Engineer: This site on a cupin domain-containing protein from Micrococcales mixes exposed backbone, hydrophobic side chains and charged groups across strands and loops. A binder has to cover the greasy parts without leaving polar groups stranded. Our candidate is a 69-residue minibinder.

The target sequence is: MSETKLKKLSVQRKDELPMAPGQTQNAKRYSGVSKENTAVKDLWFGKVVTGPGEISDAHHHGEAETGGYVFKGHGFIRFGERYEEIVTMEEGDFVYVPPFVPHIEGNLSHTEELIWLTTRNPDNIV

The starting binder is: GKKLSAKALKILKILTSGLPFGGKIDDDFEKNYKKVKKEMPDITEEELKKYKKEIDDAFEAAEEAGEKQ

Predicted complex (target, then binder):
Amino acid sequence: MSETKLKKLSVQRKDELPMAPGQTQNAKRYSGVSKENTAVKDLWFGKVVTGPGEISDAHHHGEAETGGYVFKGHGFIRFGERYEEIVTMEEGDFVYVPPFVPHIEGNLSHTEELIWLTTRNPDNIV
Amino acid sequence: GKKLSAKALKILKILTSGLPFGGKIDDDFEKNYKKVKKEMPDITEEELKKYKKEIDDAFEAAEEAGEKQ
Repeated sequence: MSETKLKKLSVQRKDELPMAPGQTQNAKRYSGVSKENTAVKDLWFGKVVTGPGEISDAHHHGEAETGGYVFKGHGFIRFGERYEEIVTMEEGDFVYVPPFVPHIEGNLSHTEELIWLTTRNPDNIV
Repeated sequence: GKKLSAKALKILKILTSGLPFGGKIDDDFEKNYKKVKKEMPDITEEELKKYKKEIDDAFEAAEEAGEKQ
């Protein structure tokens, strides 16, 4: 009996990742592990690149739980019902964004890119 | 999208320095000016008001863009 290819691991090469404009105008989102390019059922895992000084539009991730990690750079996230709360994040920091929580993220550097690695469950990237 | 100038970003970084998780940037102009002037000795009050307005306007625009979604 031959194995099905759906049971094998797969590798998504860094230079071949699908890229889309993010949910906001300022983000470039690269799908690493997603329904688009793998056999995942629910998981999304990818990379979000924010240019120097750029601020996202306000948004939330619907029913998805989101994990974020600052791979490179310096970031911030504004949140709260009127976006009055803020946290700054440095390389190595993690953040959890609960379902439906509105937020604005941005890059605190005027010269360097900010690179997030992020996960969502479920993958509700549209 | 929205993009902040180099000086606005520096001021934002200074104003958020040392805030606890979920803290808020102080509304007290004199406290903010003293904090910023320690790091940017040549800044005037008028310049701080200008860059603070740039910051506030950018976030207001980001909020408005999200409401259209």

Analyst: Every structure and outcome here is a computed prediction, with no experimental check.

Engineer: Each mutant is compared with the parent sequence, the best binder so far. What does Leu4Gln/Phe21Thr do? In the binder's loops, Leu4 makes a backbone hydrogen bond with target Gly53, and Phe21 rests against target Phe79 and Val87.

Analyst: Predicted affinity is far lower. The binder has no reliable placement, so there are no new contacts to read. Losing two hydrophobic side chains may be responsible, but their effects cannot be separated.

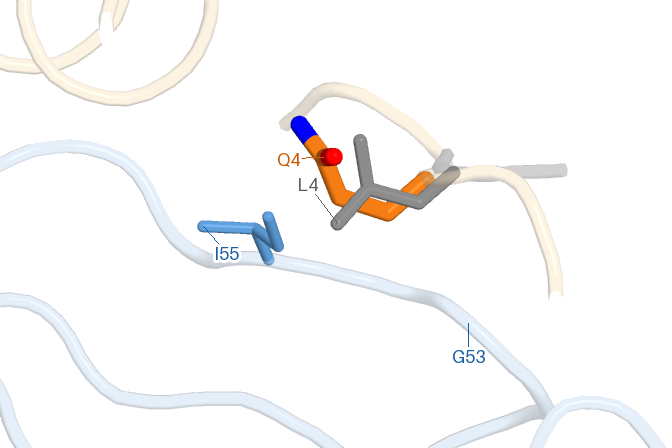
Leu4Gln is shown near target Gly53 and Ile55, with the old side chain gray, the new one orange and target residues blue. Each close-up shows one of several predicted models, with close polar atoms joined by dashes; the discussion ignores those that don't recur across predictions.

Engineer: And Gly22His/Gly66Phe? Loop residue Gly22 grazes target Phe79, Glu85 and Ile86, while Gly66 in helix 3 grazes target Asp57 and Ala58.

Analyst: It comes out far behind in the prediction. His22 meets target Phe79, which binder Phe21 no longer touches, and Phe66 reaches target Ala58, His59, His60 and Pro102. Despite that added contact, either glycine may provide room or flexibility that the binder needs.

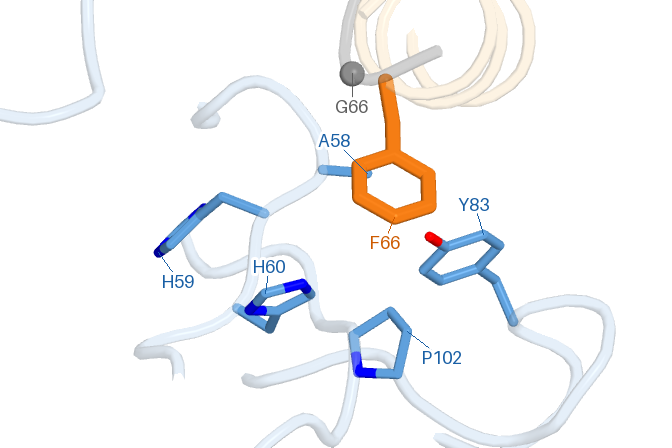
Gly66Phe is shown with target Ala58, His59, His60 and Pro102.

Engineer: What about Lys13Ile/Ala62Leu? Lys13 in helix 1 brushes target Leu108. Ala62 in helix 3 touches target Ile104 and shares a backbone hydrogen bond with target Ala58.

Analyst: A large predicted loss, with no dependable binding arrangement. Leucine might crowd a spot where the backbones come close, but the mutation at 13 could also contribute.

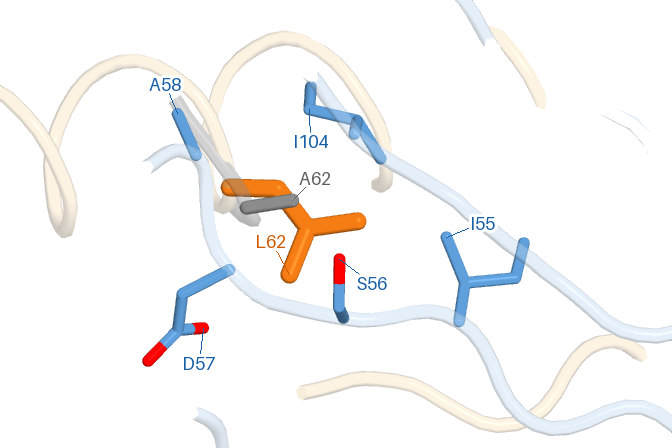
Ala62Leu is shown with target Ile55, Ser56, Asp57, Ala58 and Ile104.

Engineer: How does Lys3Met/Gly22His fare? Loop residue Lys3 lies against target Gly53, and Gly22 skims the target around Phe79.

Analyst: It strongly underperforms in silico. Met3 contacts target Glu54, His22 again meets target Phe79, and binder Phe21 loses both its partners. Two mutants with Gly22His now show a similar disturbance, suggesting that histidine unsettles this loop.

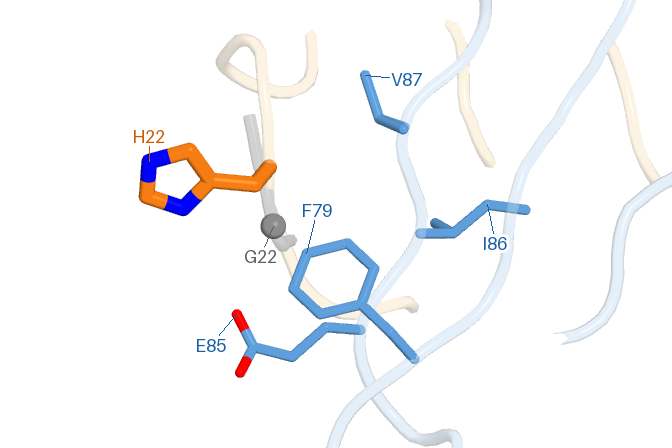
Gly22His is shown with target Phe79, Glu85, Ile86 and Val87.

Engineer: Take Phe21Val/Ala65Tyr. Phe21 covers target Phe79 and Val87, and Ala65 in helix 3 touches target Asp57.

Analyst: This is predicted to weaken binding greatly. Val21 keeps only Val87, and Tyr65 finds no partner beyond Asp57. The cost could come from the altered loop, the bulky tyrosine or both.

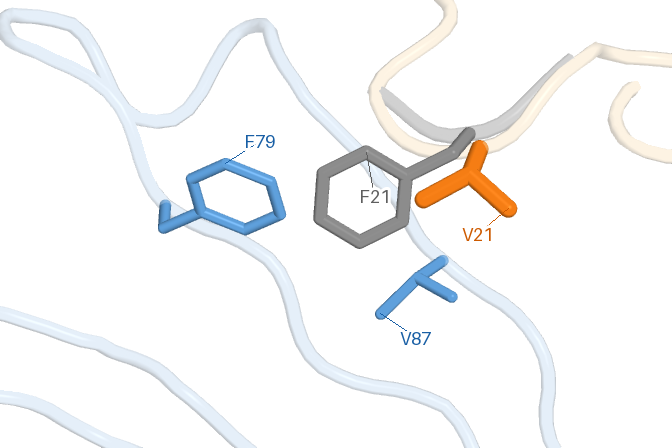
Phe21Val is shown with target Phe79 and Val87.

Engineer: What happens with Lys13Glu/Glu63Ala? Lys13 only brushes target Leu108, and Glu63 in helix 3 leans on target Tyr83.

Analyst: Predicted affinity is higher, and this becomes the parent sequence. Glu13 touches target His74 and hydrogen-bonds to it, while Ala63 retains Tyr83. A carboxylate suits a histidine partner, which may explain the gain, though trimming residue 63 could help too.

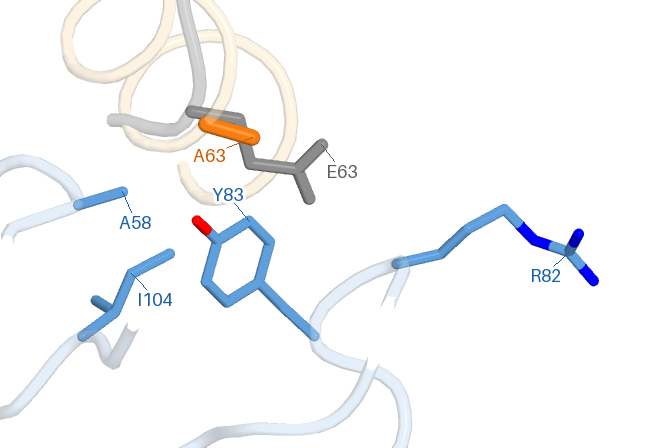
Glu63Ala is shown with target Ala58, Arg82, Tyr83 and Ile104.

Engineer: And Lys2Phe/Phe21Asp? Loop residue Lys2 lies against target Ile55, their backbones hydrogen-bonded, and Phe21 still covers target Phe79 and Val87.

Analyst: It comes out ahead in the prediction, so both mutations carry forward. Phe2 keeps both interactions with Ile55, Asp21 touches only Val87, and binder Lys3 leaves target Gly53. These contacts do not explain the gain, but the ring at 21 is evidently dispensable in this combination.

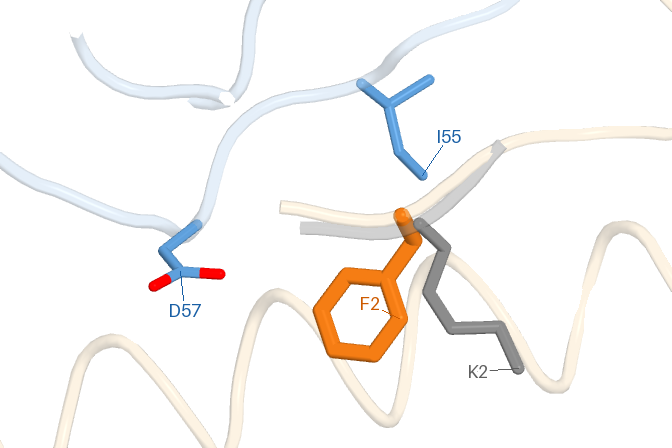
Lys2Phe is shown with target Ile55 and Asp57.

Engineer: What does Gly23Glu do alone? This loop glycine pairs its backbone with that of target Ile86.

Analyst: It gives a predicted loss. The hydrogen bond survives and binder Lys3 regains target Gly53, but the glutamate side chain finds no partner. Perhaps the loop needs a backbone shape that glycine adopts more easily.

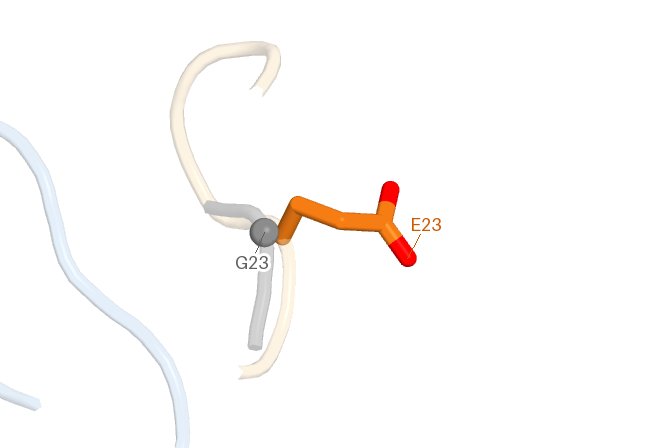
Gly23Glu is shown with no target residue near enough to draw.

Engineer: How about Leu9Val? Leu9 in helix 1 sits against target Gly53, Leu108, Ser109 and His110.

Analyst: It is predicted to strengthen binding and joins the parent sequence. Valine touches the same residues. The gain belongs to this one mutation, possibly because a shorter hydrophobic side chain fits more comfortably against these target loops.

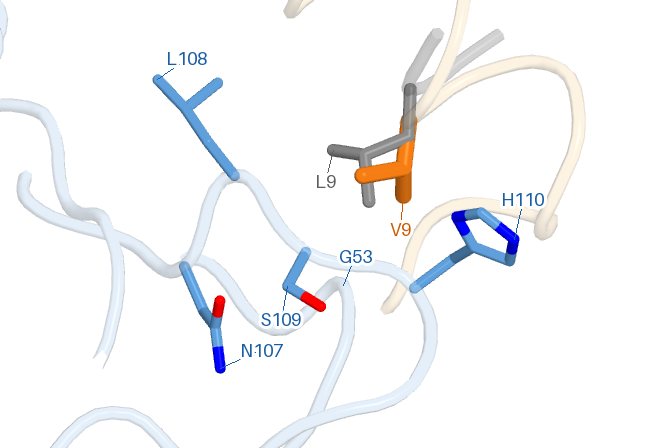
Leu9Val is shown with target Gly53, Leu108, Ser109 and His110.

Engineer: Consider Ala6Phe/Phe59Ser. Ala6 in helix 1 touches target His110, while Phe59 in helix 3 spans target Ile55, Phe76, Arg78 and Ile104.

Analyst: Predicted affinity is much lower. Phe6 still meets His110. Ser59 keeps only Arg78, now with a hydrogen bond. Binder Leu12 picks up target Phe76, but binder Ile25 loses target Ile86. Uncovering the hydrophobic patch is a likely cost, although the bulk at 6 may matter as well.

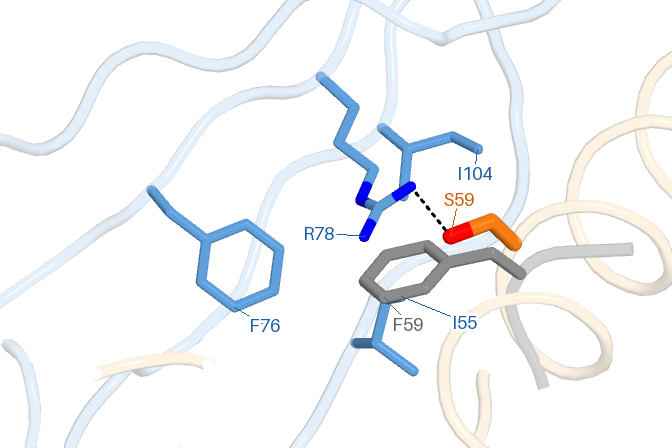
Phe59Ser is shown with target Ile55, Phe76, Arg78 and Ile104.

Engineer: What about Val9Gln/Leu19Phe? Val9 contacts target Gly53 and Leu108 through His110, and loop residue Leu19 scarcely reaches target Ile86.

Analyst: This falls far behind in the prediction. Gln9 loses Ser109 but hydrogen-bonds to the backbone of target Asn107 and Leu108, and Phe19 grazes target Thr88. Binder Asp21 leaves target Val87, and binder Gly22 loses a backbone bond to Ile86. Glutamine's bonds may not repay the cost of shedding water, or Phe19 may disturb the loop.

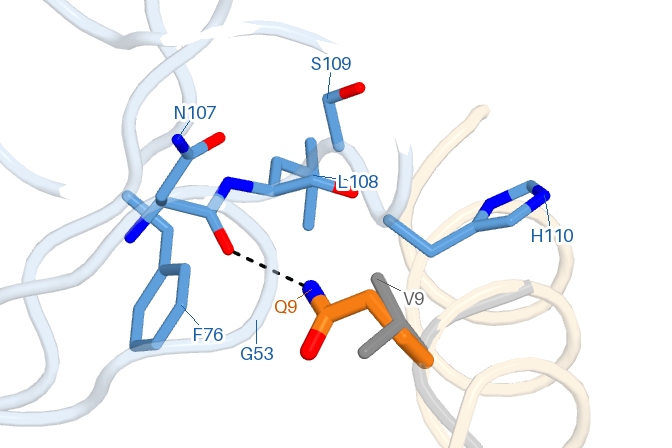
Val9Gln is shown with target Gly53, Asn107, Leu108 and His110.

Engineer: And Lys3Met by itself? In the current parent sequence, Lys3 rests on target Glu54.

Analyst: Predicted affinity is about the same, so lysine stays. Met3 touches both Glu54 and target Gly53. This points further toward Gly22His as the trouble in the earlier pair, though the parent sequence was different there.

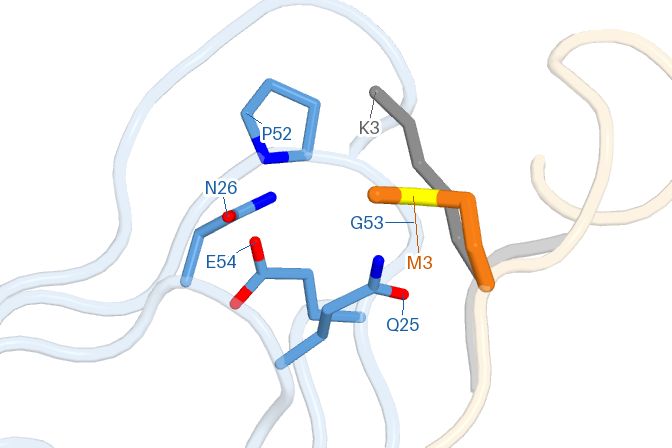
Lys3Met is shown with target Gly53 and Glu54.

Engineer: What does Phe2Ala do? Phe2 lies on target Ile55, and its backbone hydrogen-bonds to both Ile55 and target Asn26.

Analyst: It comes out roughly level in the prediction, and Phe2 remains. Alanine loses the Asn26 bond but keeps both interactions with Ile55. The ring seems to add little, so the earlier gain may have come from removing Lys2 or introducing Asp21.

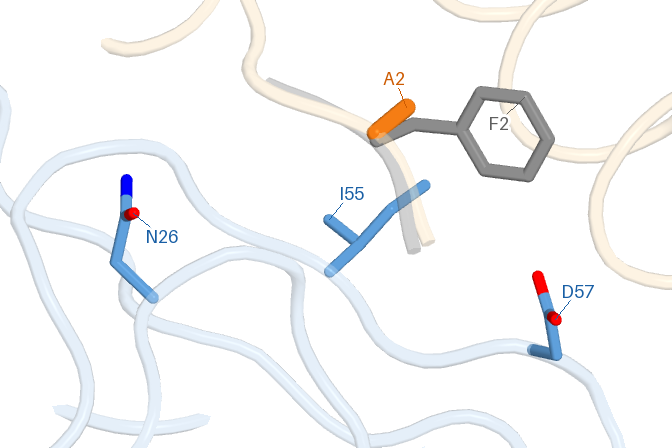
Phe2Ala is shown with target Asn26, Ile55 and Asp57.

Engineer: How does Phe59Ile fare? It replaces the ring lying across target Ile55, Phe76, Arg78 and Ile104.

Analyst: It performs about equally in silico and is not carried forward. Ile59 holds Arg78 and Ile104, while binder Leu12 picks up Phe76. An aliphatic side chain appears sufficient here, perhaps with that help from helix 1.

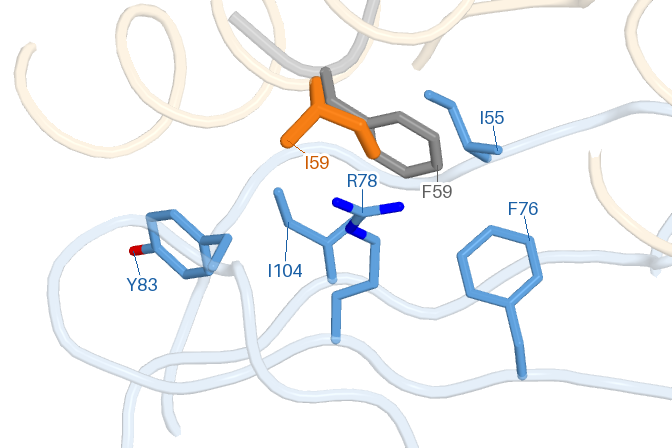
Phe59Ile is shown with target Ile55, Phe76, Arg78 and Ile104.

Engineer: And Phe59His/Ala62Leu? Phe59 covers that same patch, and Ala62 touches target Ile104 while bonding to the backbone of target Ala58.

Analyst: The predicted loss is large. His59 contacts target Arg78 and Tyr83, hydrogen-bonding to Arg78 and the backbone of target Arg82. Leu62 keeps the Ala58 bond but moves onto target Ile55, Ser56 and Asp57. Binder Leu4 replaces Phe2 against Ile55, and binder Leu12 gains target Phe76. Neither mutated residue covers Ile104, so polar bonds may be a poor trade for hydrophobic contact, and leucine may add crowding.

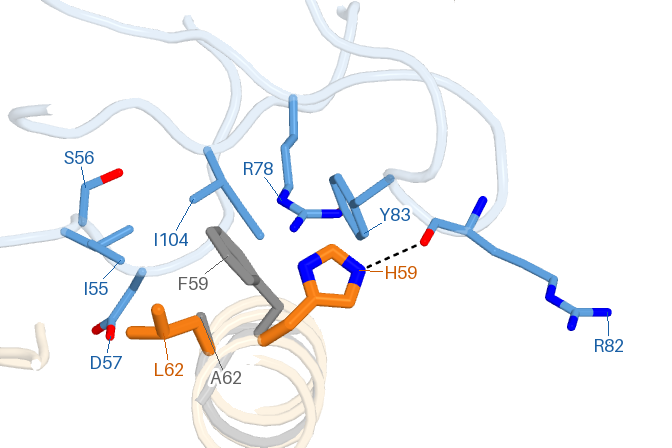
Phe59His/Ala62Leu is shown with target Ile55, Arg78, Arg82, Tyr83 and Ile104.

Engineer: What about Val9Leu/Gly23Lys? Val9 sits against target Gly53 and Leu108 through His110, and Gly23 pairs with the backbone of target Ile86.

Analyst: It underperforms in silico by a wide margin. Leu9 misses target Ser109, and Lys23 keeps the backbone bond. Binder Leu12 gains target Phe76, while binder Ile25 loses Ile86. Both mutations probably cost something, since valine earlier beat leucine at 9 and glycine beat glutamate at 23.

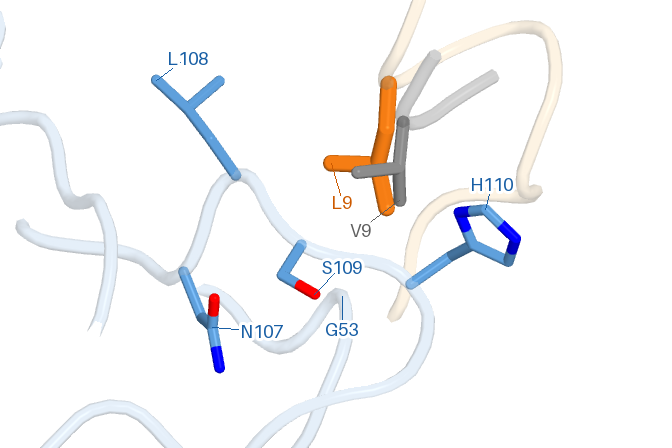
Val9Leu is shown with target Gly53, Leu108, Ser109 and His110.

Engineer: Which binder is best overall?

Analyst: The one carrying Lys2Phe/Leu9Val/Lys13Glu/Phe21Asp/Glu63Ala. It comes out far ahead of the start in the prediction, with a confidently modelled interface.

Its sequence is: GFKLSAKAVKILEILTSGLPDGGKIDDDFEKNYKKVKKEMPDITEEELKKYKKEIDDAFEAAAEAGEKQ

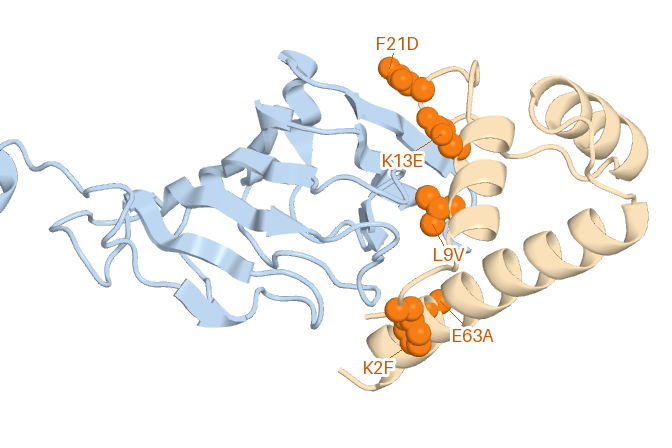
The whole final complex is shown with the target pale blue, the binder pale orange and side chains that differ from the start as orange spheres.

Engineer: So what does this target want from a binder?

Analyst: The predictions favor backbone pairing supported by well-fitted hydrophobic side chains. Binder residues 2 and 4 pair with target Ile55 and Gly53, glycines 22 and 23 with target Ile86, and Ala62 with target Ala58. Compact valine at 9 suits the target loop around Leu108, and phenylalanine or isoleucine at 59 suits the patch around target Ile104. Glu13 beside target His74 and Ala63 against target Tyr83 are favored as a pair, and Asp21 is supported only alongside the loss of Lys2. Positions 2 and 3 allow some side-chain variety.

The predictions argue against replacing the glycines at 22 and 23, placing polar residues at 9 or 59, or adding bulk at 62, although most of that evidence comes from paired mutations. Extra contacts or hydrogen bonds are no assurance of a predicted gain, especially when they displace the packing already there.